# Reading a nanobody interface on an EthD domain-containing protein, one substitution at a time

The surface covered by this binder is mixed in character. Aromatic side chains sit among acids on one side, and a helix end rich in charge and exposed backbone lies on the other, with a short loop of polar and greasy residues between them. The target is a bacterial EthD domain-containing protein, and the binder is a nanobody, a single antibody domain that reaches its target mainly through three loops, CDR1, CDR2 and CDR3.

Target sequence: MFTIRATYIPKDDMYFDKEYYVTHHLPLAKKLLSGHVNYIKLYAEFGTRVMMSENEFRSPGVFVLLVNSKTDVDDFNAFRTSDDVKPLRDDIKNYTNCVPEWTVAEVVM

Starting binder sequence: QVQLQESGGGLVQAGGSLRLSCAASGTTISTYGLGWYRQAPGKERELVAGINTIGRTYYADSVKSRFTISRDNAKNTVYLQMNSLKPEDTAVYYCAAFDSSEDFRQYWGQGTQVTVSS

Structure prediction before any mutation:
């Protein structure tokens, strides 16, 4: 299994509209991923911080996709580099001025 | 080439009002996330108000209920109505336009000074 993550990188003049993200962007993501990527879980995390004494802020928002196989990761990469992703990318300016960083990791359970 | 020009800044007494305007040229603003930012001397620049492509607005807590952002796509202009002004609102105010379609680009105006006296 693999997790695919978009982590929004914080900056001093950032904003992140959580309500818009939950009510508009996530439903749009589910709709556009349908038929392109098979996923086990799709969720978001907000207000990521270090659990140490400083509680350093890491990200206003994180998108997470849990997929079954490397093939599903490849399908997501194909979607993300295609024209089909454009409505989702264009919507980013509607809830944040932050830029997402994409990562992938293997999951062992 | 996107160009943004702010106007409407000046000196005003506490409790007063100002309306800032930001005229855009070289593009249409309808496809941008638009915002007003401010920077006081010796402080980091902060977002004051934002408006997205479908008209949803966002405000910093320090200006909520006092400031109103709006856009007029036909005039290619974004506005900031500032009411009940306080000395702590004193800053240079910047208009900005954000696009996420191709690259993540933010365009800035030159800034307009707002000074609130007690």
């Amino acid at each position: 299994m693999f997790t695919i993550r978009a982590t929004y990188i914080p900056k001093d003049d950032m904003y992140f509209d959580k309500e818009y993200y939950v009510t508009h962007h996530l439903p749009l993501a589910k709709k556009l991923l349908s038929g392109h990527v098979n996923y086990i879980k799709l969720y978001a995390e907000f207000g990521t911080r270090v659990m140490m004494s400083e509680n350093e802020f890491r990200s206003p928002g994180v998108f997470v996709l849990l997929v079954n196989s490397k093939t599903d990761v490849d399908d997501f990469n194909a979607f993300r580099t295609s024209d089909d992703v454009k409505p989702l990318r264009d919507d980013i300016k509607n809830y944040t001025n932050c830029v997402p960083e994409w990562t992938v990791a293997e999951v062992v359970m | 080439q996107v160009q943004l020009q702010e106007s409407g800044g000046g000196l005003v007494q506490a409790g007063g009002s100002l309306r800032l305007s930001c005229a855009a040229s070289g593009t249409t603003i309808s496809t941008y996330g638009l915002g007003w930012y401010r920077q006081a001397p010796g402080k980091e620049r902060e977002l004051v108000a934002g408006i997205n492509t479908i008209g949803r607005t966002y405000y910093a807590d320090s200006v909520k209920s006092r400031f109103t952002i709006s856009r007029d796509n036909a005039k290619n202009t974004v506005y900031l109505q500032m009411n009940s002004l306080k000395p702590e609102d004193t800053a240079v105010y910047y208009c900005a336009a954000f696009d996420s379609s191709e690259d993540f680009r933010q365009y800035w105006g030159q800034g307009t000074q707002v000074t609130v006296s007690s």

Residues are numbered sequentially along each chain as shown, not by an antibody scheme. The structures and the effects on binding all come from computer prediction; they are reasoned estimates, and nothing here has been measured.

In the starting model, CDR2 covers the aromatic and acidic side. Binder Ile54 packs on target Tyr20, Arg56 forms salt bridges with target Asp17 and Glu19, and Tyr58 packs on target Tyr15. Binder Asn52 and Thr53 hold target Asn94. CDR3 lies along the helix end: binder Asp99 pairs with target Lys93, Ser100 hydrogen-bonds to the backbone of target Arg89 and Lys93, and Phe104 packs on target Ile92, Val99 and Pro100. From the framework, binder Arg45 forms a salt bridge with target Asp13.

Each trial changes the template, meaning the best design so far, and is compared with it. The starting design is the first template.

## Trial 1: Asp99Thr + Ser101Gly

Both residues are in CDR3. Asp99 makes a salt bridge with target Lys93, while the backbone of Ser101 hydrogen-bonds to target Arg89. The double variant scores far below the template, which stays in place. The model no longer finds a placement it trusts, so there are no new contacts to read. Threonine has no charge to offer Lys93, which may contribute, but the two substitutions cannot be separated.

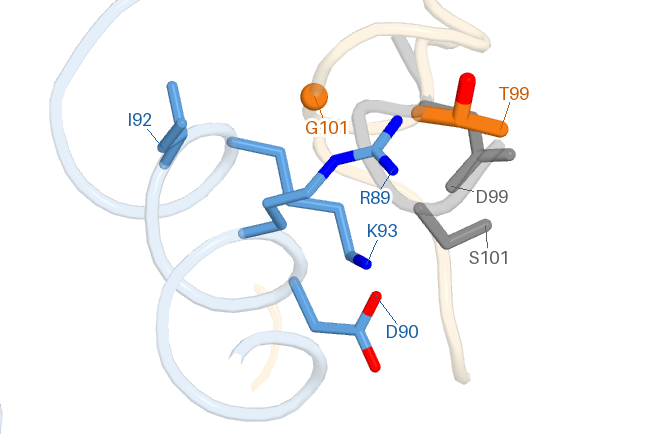
Asp99Thr and Ser101Gly laid onto the earlier design's pose, near target Arg89, Asp90, Ile92 and Lys93; the old side chains are gray, the new ones orange and the target's residues blue. Dashes in these pictures mark polar contacts in a single prediction; the discussion ignores those that don't recur across predictions.

## Trial 2: Gly33Pro + Asp99Leu

Gly33, in CDR1, only grazes target Lys93. Asp99 is the salt-bridge partner of that same lysine. With proline and leucine in their places, the design scores far below the template and is set aside. Again the predicted binding mode is unreliable. Leucine is uncharged and cannot replace the salt bridge, a likely part of the problem, though proline's rigidity could matter as much.

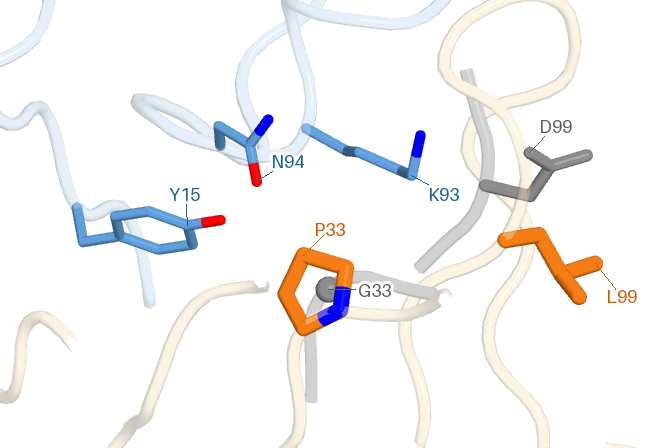
Gly33Pro and Asp99Leu, with target Tyr15, Lys93 and Asn94.

## Trial 3: Tyr32Asp + Gly33Gln

These CDR1 neighbors both sit at the edge of the interface, each making only slight contact with target Lys93. One substitution swaps an aromatic ring for an acid; the other puts a long polar side chain where there was none. The pair scores far below the template, which is kept. No dependable pose emerges, and such light starting contacts do not explain so large a drop.

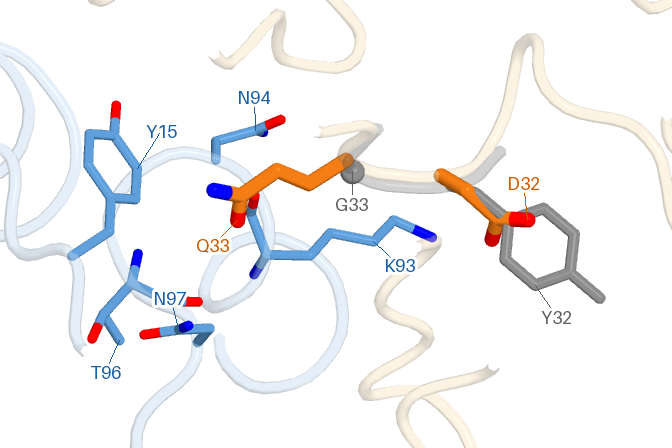
Tyr32Asp and Gly33Gln, with target Tyr15, Lys93, Asn94, Thr96 and Asn97.

## Trial 4: Phe104Tyr + Gln106Pro

Phe104 in CDR3 packs on target Ile92, Val99 and Pro100, a largely greasy patch. Gln106, farther along the loop, lightly touches target Lys11 and Asn97. Tyrosine adds a hydroxyl to the first position, and proline removes the polar side chain from the second. Far below the template is where this variant scores, and the model cannot place it with confidence. Tyrosine's added polarity may suit the greasy patch poorly, but proline could equally be to blame.

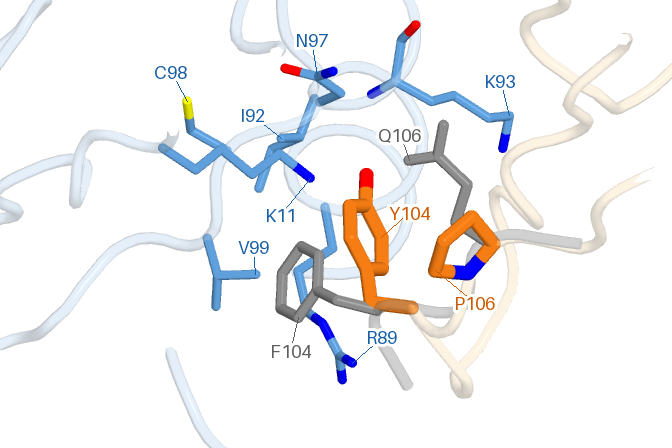
Phe104Tyr and Gln106Pro laid onto the earlier design's pose, near target Lys11, Arg89, Ile92, Lys93, Asn97, Cys98 and Val99.

## Trial 5: Phe98Tyr + Gln106Asp

Phe98 of CDR3 packs on target Lys93, Thr96 and Asn97. Gln106 is still the residue lying lightly against target Lys11 and Asn97. Here the first gains a hydroxyl, and the second becomes a shorter, negatively charged side chain. The result scores far below the template, so neither substitution is carried forward. The pose is not trustworthy, and the earlier contacts do not show which change does the harm.

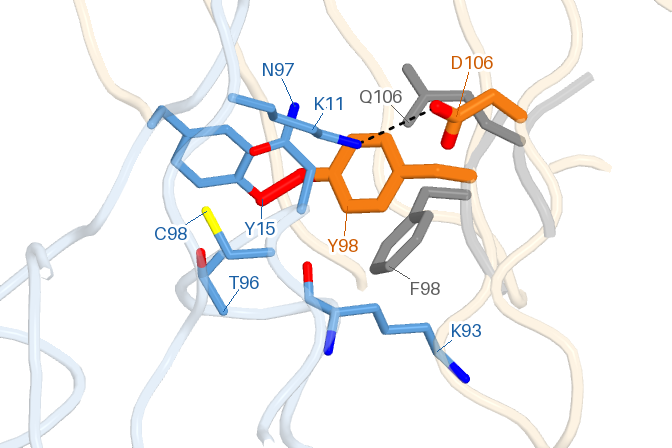
Phe98Tyr and Gln106Asp, with target Lys11, Tyr15, Lys93, Thr96, Asn97 and Cys98.

## Trial 6: Ile54Lys + Ser101Lys

Two lysines enter in separate loops. In CDR2, Ile54 packs on target Tyr20; in CDR3, the backbone of Ser101 hydrogen-bonds to target Arg89. The variant scores far below the template and is dropped, with no binding mode the model can support. At position 101 the new positive charge would sit close to target Arg89 and Lys93, so repulsion is a plausible contributor, though not a proven one.

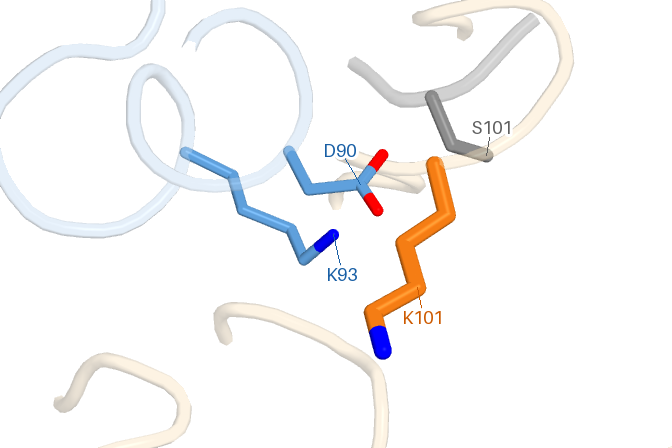
Ser101Lys laid onto the earlier design's pose, near target Asp90 and Lys93.

## Trial 7: Tyr58Asp

This substitution stands alone. Tyr58, at the end of CDR2, packs on target Tyr15, one aromatic side chain against another. Aspartate is smaller and charged. The design scores far below the template, which remains unchanged, and its predicted placement is not reliable. The likely reason is that an acid cannot supply the nonpolar surface that packs on Tyr15, in a region that already holds target Asp13 and Asp17.

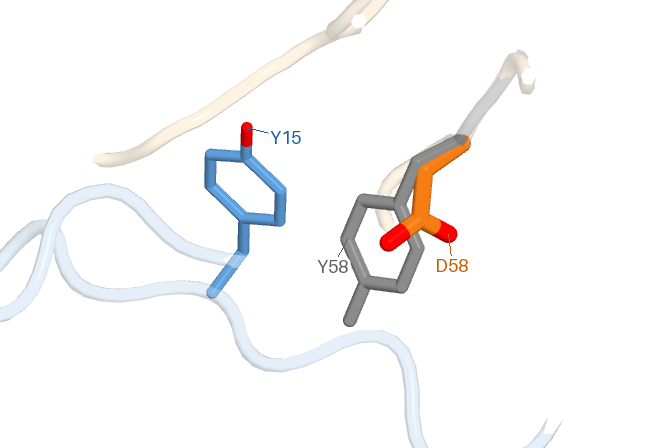
Tyr58Asp laid onto the earlier design's pose, near target Tyr15.

## Trial 8: Gln106Glu

Gln106 makes only light contact with target Lys11 and Asn97. Glutamate is almost the same size but carries a negative charge. The variant scores level with the template, and the template is kept. In the new model, Glu106 forms a salt bridge with target Lys11. Opposite charges explain the new contact, yet it brings no predicted gain, perhaps because it lies at the edge of the interface.

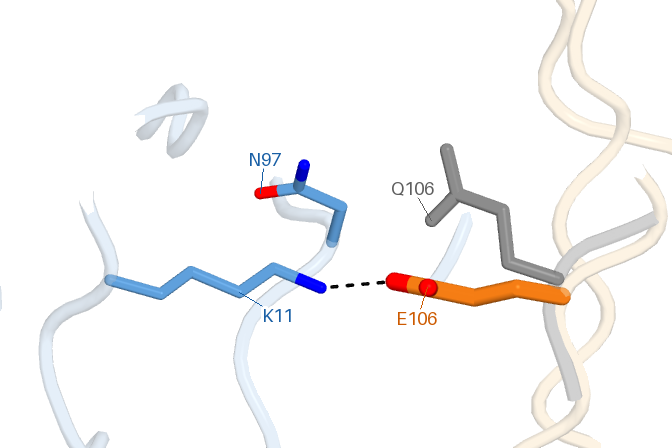
Gln106Glu, with target Lys11 and Asn97.

## Trial 9: Gly33Ala

Position 33 in CDR1 returns, this time alone. Glycine has no side chain and merely grazes target Lys93; alanine adds a single methyl group. The design scores above the template and becomes the new one. Ala33 now packs on Lys93. Elsewhere, binder Asp99 also packs on Lys93, though it comes near the like charge of target Asp90, and binder Ser101 gains a hydrogen bond to Asp90. A small nonpolar group probably fills space beside the lysine without crowding it.

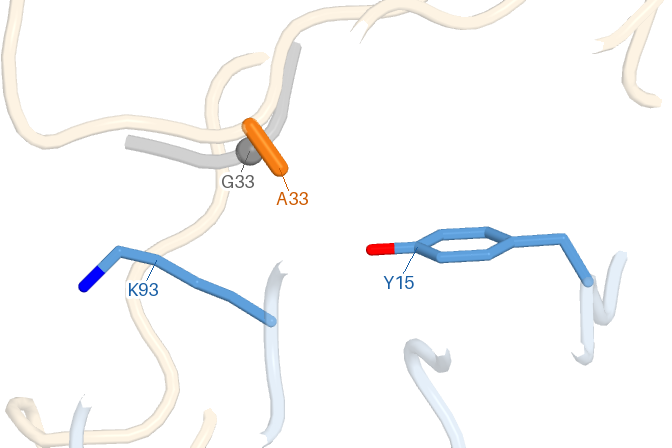
Gly33Ala, with target Tyr15 and Lys93.

## Trial 10: Thr53Gln + Ser100Gly

Thr53 in CDR2 packs on target Lys93 and Asn94, and hydrogen-bonds to Asn94 through both its backbone and its side chain. Ser100 in CDR3 hydrogen-bonds to the backbone of target Arg89 and Lys93 and packs on Ile92 and Lys93. Replacing them with glutamine and glycine gives a design that scores far below the template. It is not kept, and the model cannot settle its pose. Glycine has no hydroxyl with which to hold the target's backbone, a probable cost, but glutamine's share is unknown.

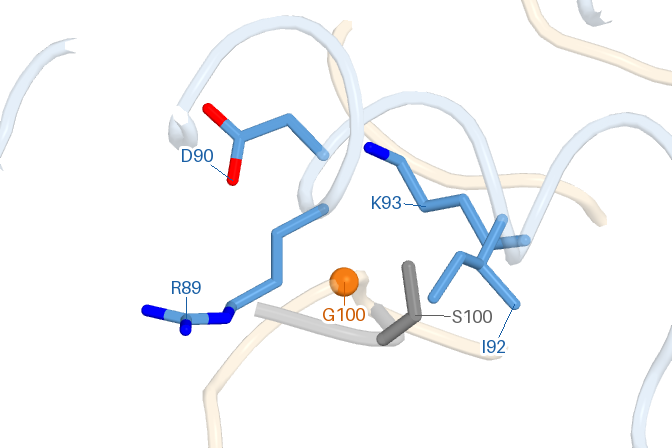
Ser100Gly, with target Arg89, Asp90, Ile92 and Lys93.

## Trial 11: Tyr58Met + Phe104Ile

In the current template, Tyr58 no longer has a steady contact with the target. Phe104 packs on target Ile92, Cys98, Val99 and Pro100. Both aromatic residues give way to flexible or branched nonpolar ones. This pair scores above the template and is carried forward.

Met58 packs on target Tyr15 and Asp17, and Ile104 on Ile92, Asn97 and Val99. Binder Phe98 moves its packing from Lys93 to Tyr15, Tyr37 gains a hydrogen bond to the backbone of Asp13, and the backbone of Ser101 bonds to Arg89. Binder Leu47 loses Tyr15, and Thr53 loses its packing on Lys93. Both new side chains keep nonpolar surface against the target, which probably helps, but the gain belongs to the pair.

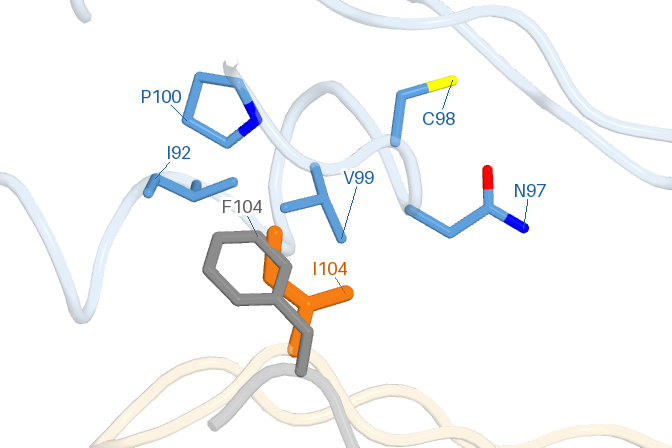
Phe104Ile, with target Ile92, Asn97, Cys98, Val99 and Pro100.

## Trial 12: Glu102Ser

Glu102 in CDR3 brushes target Arg89 and does little more. Serine is shorter and uncharged. The variant scores about the same as the template, which stays. Ser102 touches Arg89 just as lightly. Around it, binder Arg56 packs on target Asp17 and Gln106 hydrogen-bonds to Asp13, while the salt bridge between binder Arg45 and Asp13 disappears. A side chain with so little contact probably has little to lose.

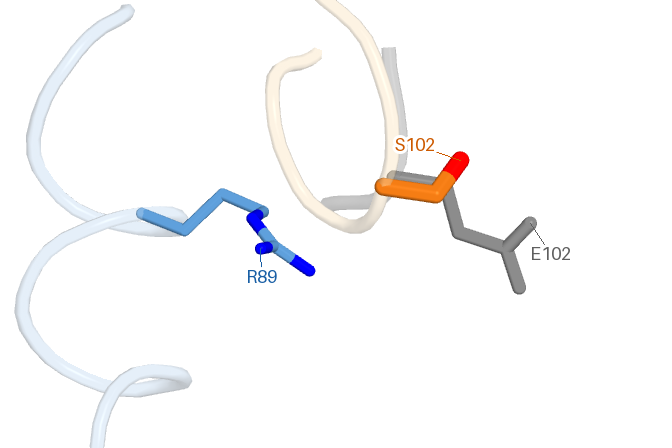
Glu102Ser, with target Arg89.

## Trial 13: Ser100Thr

In the template, Ser100 hydrogen-bonds to the backbone of target Arg89, Asp90 and Lys93 and packs on Ile92 and Lys93. Threonine keeps the hydroxyl and adds a methyl group. The design scores below the template and is not adopted. Thr100 retains all of those contacts; the losses are nearby. Binder Ile104 no longer packs on Ile92 or Asn97, and Gln106 loses its hydrogen bond to Lys11. The extra bulk may disturb the rest of CDR3.

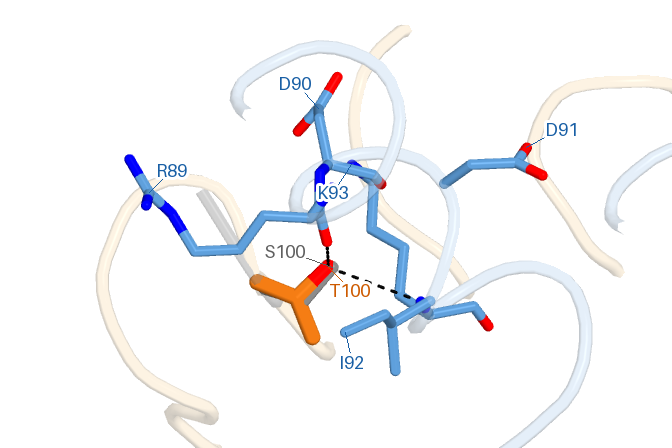
Ser100Thr, with target Arg89, Asp90, Asp91, Ile92 and Lys93.

## Trial 14: Ile54Tyr + Arg56Trp

Both positions are in CDR2. Ile54 packs on target Tyr20 and His24. Arg56 forms salt bridges with target Asp17 and Glu19 and packs on Glu19 and Tyr20. Tyrosine and tryptophan put two aromatic rings here, at the price of the arginine's charge. The variant scores above the template and replaces it.

Tyr54 still packs on Tyr20, and Trp56 packs on Glu19 and Tyr20 without the salt bridges. Binder Trp108 now packs on target Asp13, and binder Glu44 is no longer close to the like charge of Asp12. Aromatic packing against Tyr20 may more than repay the lost charge pairing, though this trial does not divide the credit.

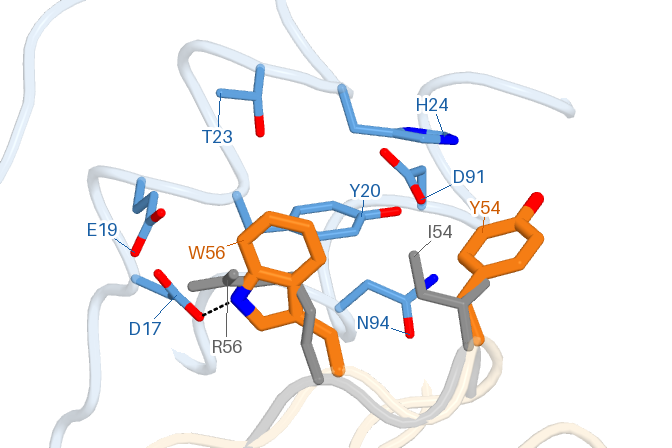
Arg56Trp and Ile54Tyr, with target Asp17, Glu19, Tyr20, Thr23, His24, Asp91 and Asn94.

## Trial 15: Gln106Gly

By this stage Gln106 hydrogen-bonds to target Lys11 and Asn97. Glycine removes the side chain altogether. The variant scores below the template, so glutamine stays. Gly106 has no steady contact with the target. Binder Tyr54 now packs on Asn94 and the backbone of Ile104 bonds to Lys11, but Ser100 and Ile104 both lose packing on Ile92, and Ile104 also leaves Asn97. Without a polar side chain, position 106 has nothing to offer Lys11 and Asn97, the probable source of the loss.

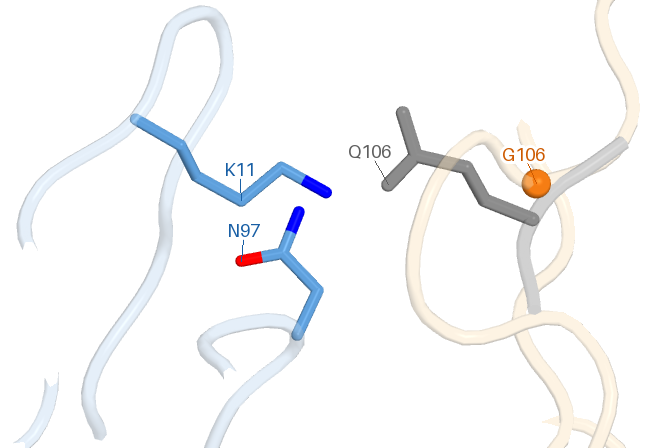
Gln106Gly, with target Lys11 and Asn97.

## Trial 16: Phe98Glu + Ser100Asn

Phe98 packs on target Tyr15 and Asn97. Ser100 hydrogen-bonds to the backbone of Arg89, Asp90 and Lys93, and packs on Ile92 and Lys93. An acid and a larger amide take their places. The double variant scores far below the template and goes no further.

Glu98 packs on Lys93 and Asn97 but gives up Tyr15. Asn100 keeps its packing yet bonds only to the backbone of Lys93. Binder Ile104 loses Ile92 and Asn97, and Glu44 is again near the like charge of Asp12. Losing an aromatic side chain beside Tyr15 probably hurts, but the weaker hold at position 100 may hurt too.

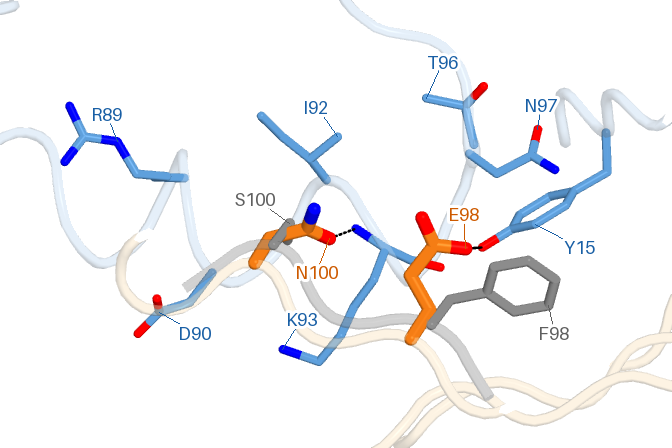
Ser100Asn and Phe98Glu, with target Tyr15, Arg89, Asp90, Ile92, Lys93, Thr96 and Asn97.

## Trial 17: Tyr54Ile

This substitution restores isoleucine at position 54 while leaving Trp56 in place. Tyr54 packs on target Tyr20. The variant scores about the same as the template, which is retained. Ile54 packs on Tyr20 and His24. Either nonpolar surface seems to serve against Tyr20. The comparison also suggests that most of the gain in Trial 14 came from Arg56Trp, since it survives without Tyr54.

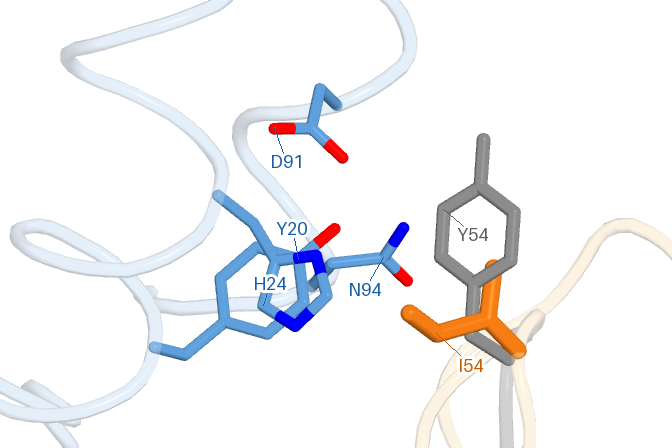
Tyr54Ile, with target Tyr20, His24, Asp91 and Asn94.

## Trial 18: Asn52Asp

Asn52 in CDR2 hydrogen-bonds to the backbone of target Asn94 and packs on the same residue. Aspartate has nearly the same size, but a negative charge replaces the neutral amide. The design scores far below the template, which holds its place, and the model finds no convincing pose. The amide itself may be what this site needs, because similar size alone does not preserve the predicted binding.

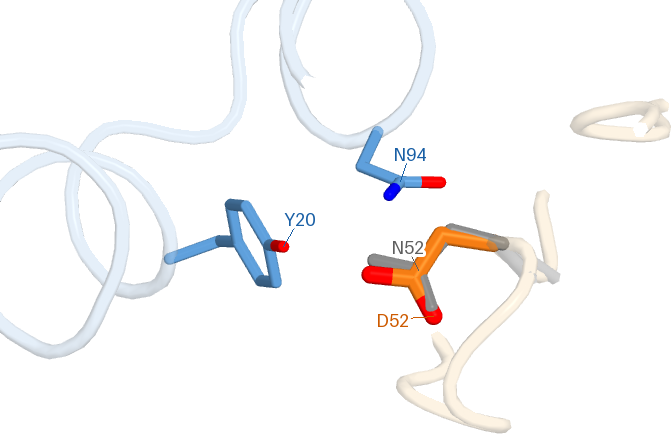
Asn52Asp laid onto the earlier design's pose, near target Tyr20 and Asn94.

## Trial 19: Asn52His

The same asparagine, with the same two contacts to target Asn94, is now exchanged for histidine, a larger ring that can still hydrogen-bond. The variant scores far below the template and is not kept. The binder shifts on the target, His52 has no steady contact, and Thr53 loses its packing on Asn94. Like aspartate, histidine lacks the amide, which is consistent with a specific need for that group.

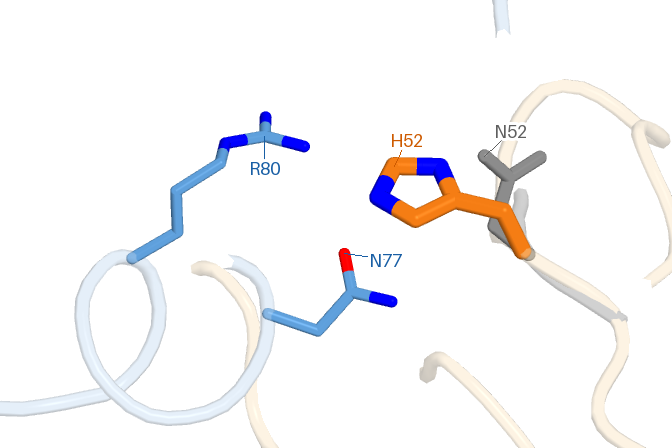
Asn52His, with the old binder laid onto the new pose, near target Asn77 and Arg80.

## The best design

The best design is the template set in Trial 14. It carries Gly33Ala, Ile54Tyr, Arg56Trp, Tyr58Met and Phe104Ile, and it scores far above the starting design. The model is confident of its interface, but whether it binds in reality is unknown.

Final binder sequence: QVQLQESGGGLVQAGGSLRLSCAASGTTISTYALGWYRQAPGKERELVAGINTYGWTMYADSVKSRFTISRDNAKNTVYLQMNSLKPEDTAVYYCAAFDSSEDIRQYWGQGTQVTVSS

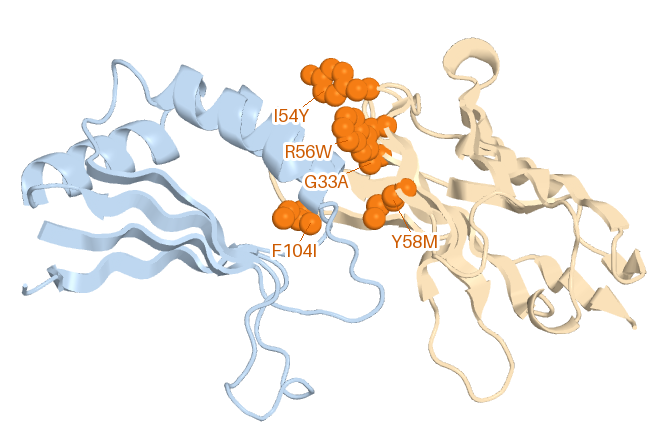
The whole final complex, with the target in pale blue, the binder in pale orange and the side chains that differ from the start as orange spheres.

## What this target wants from a binder

The predictions favor a binder that grips the exposed backbone of the target's helix end with small polar groups and covers its aromatic side with nonpolar ones.

Position 52 is the clearest case for the first. Asparagine holds target Asn94, and neither aspartate nor histidine replaces it. At position 100, serine reaches the backbone of Arg89, Asp90 and Lys93. Threonine alone is worse even though it keeps those bonds, so small size seems to matter as well as the hydroxyl. Glycine and asparagine also fared badly there, but only alongside other substitutions.

Around target Tyr15 and Tyr20, nonpolar surface is favored. Tryptophan at 56 appears better than a salt-bridging arginine, and tyrosine and isoleucine are interchangeable at 54. Position 58 rejects aspartate, while methionine there belongs to a successful pair with isoleucine at 104. Phenylalanine at 98 is best left alone on present evidence, although its replacements were never tested singly.

At position 33, near target Lys93, alanine is favored; proline and glutamine failed only in company. Position 106 calls for a polar side chain able to reach target Lys11 and Asn97: glutamine serves, glutamate matched it in an early template, and glycine is worse. Position 102 tolerates serine.

Some cautions are weaker. Replacing Asp99, Ser101 or Thr53 always coincided with a second substitution, so their individual importance is unresolved. The safest reading is to avoid placing charge where the binder packs on target Tyr15, to keep the side chain at 100 small, and to preserve the amide at 52.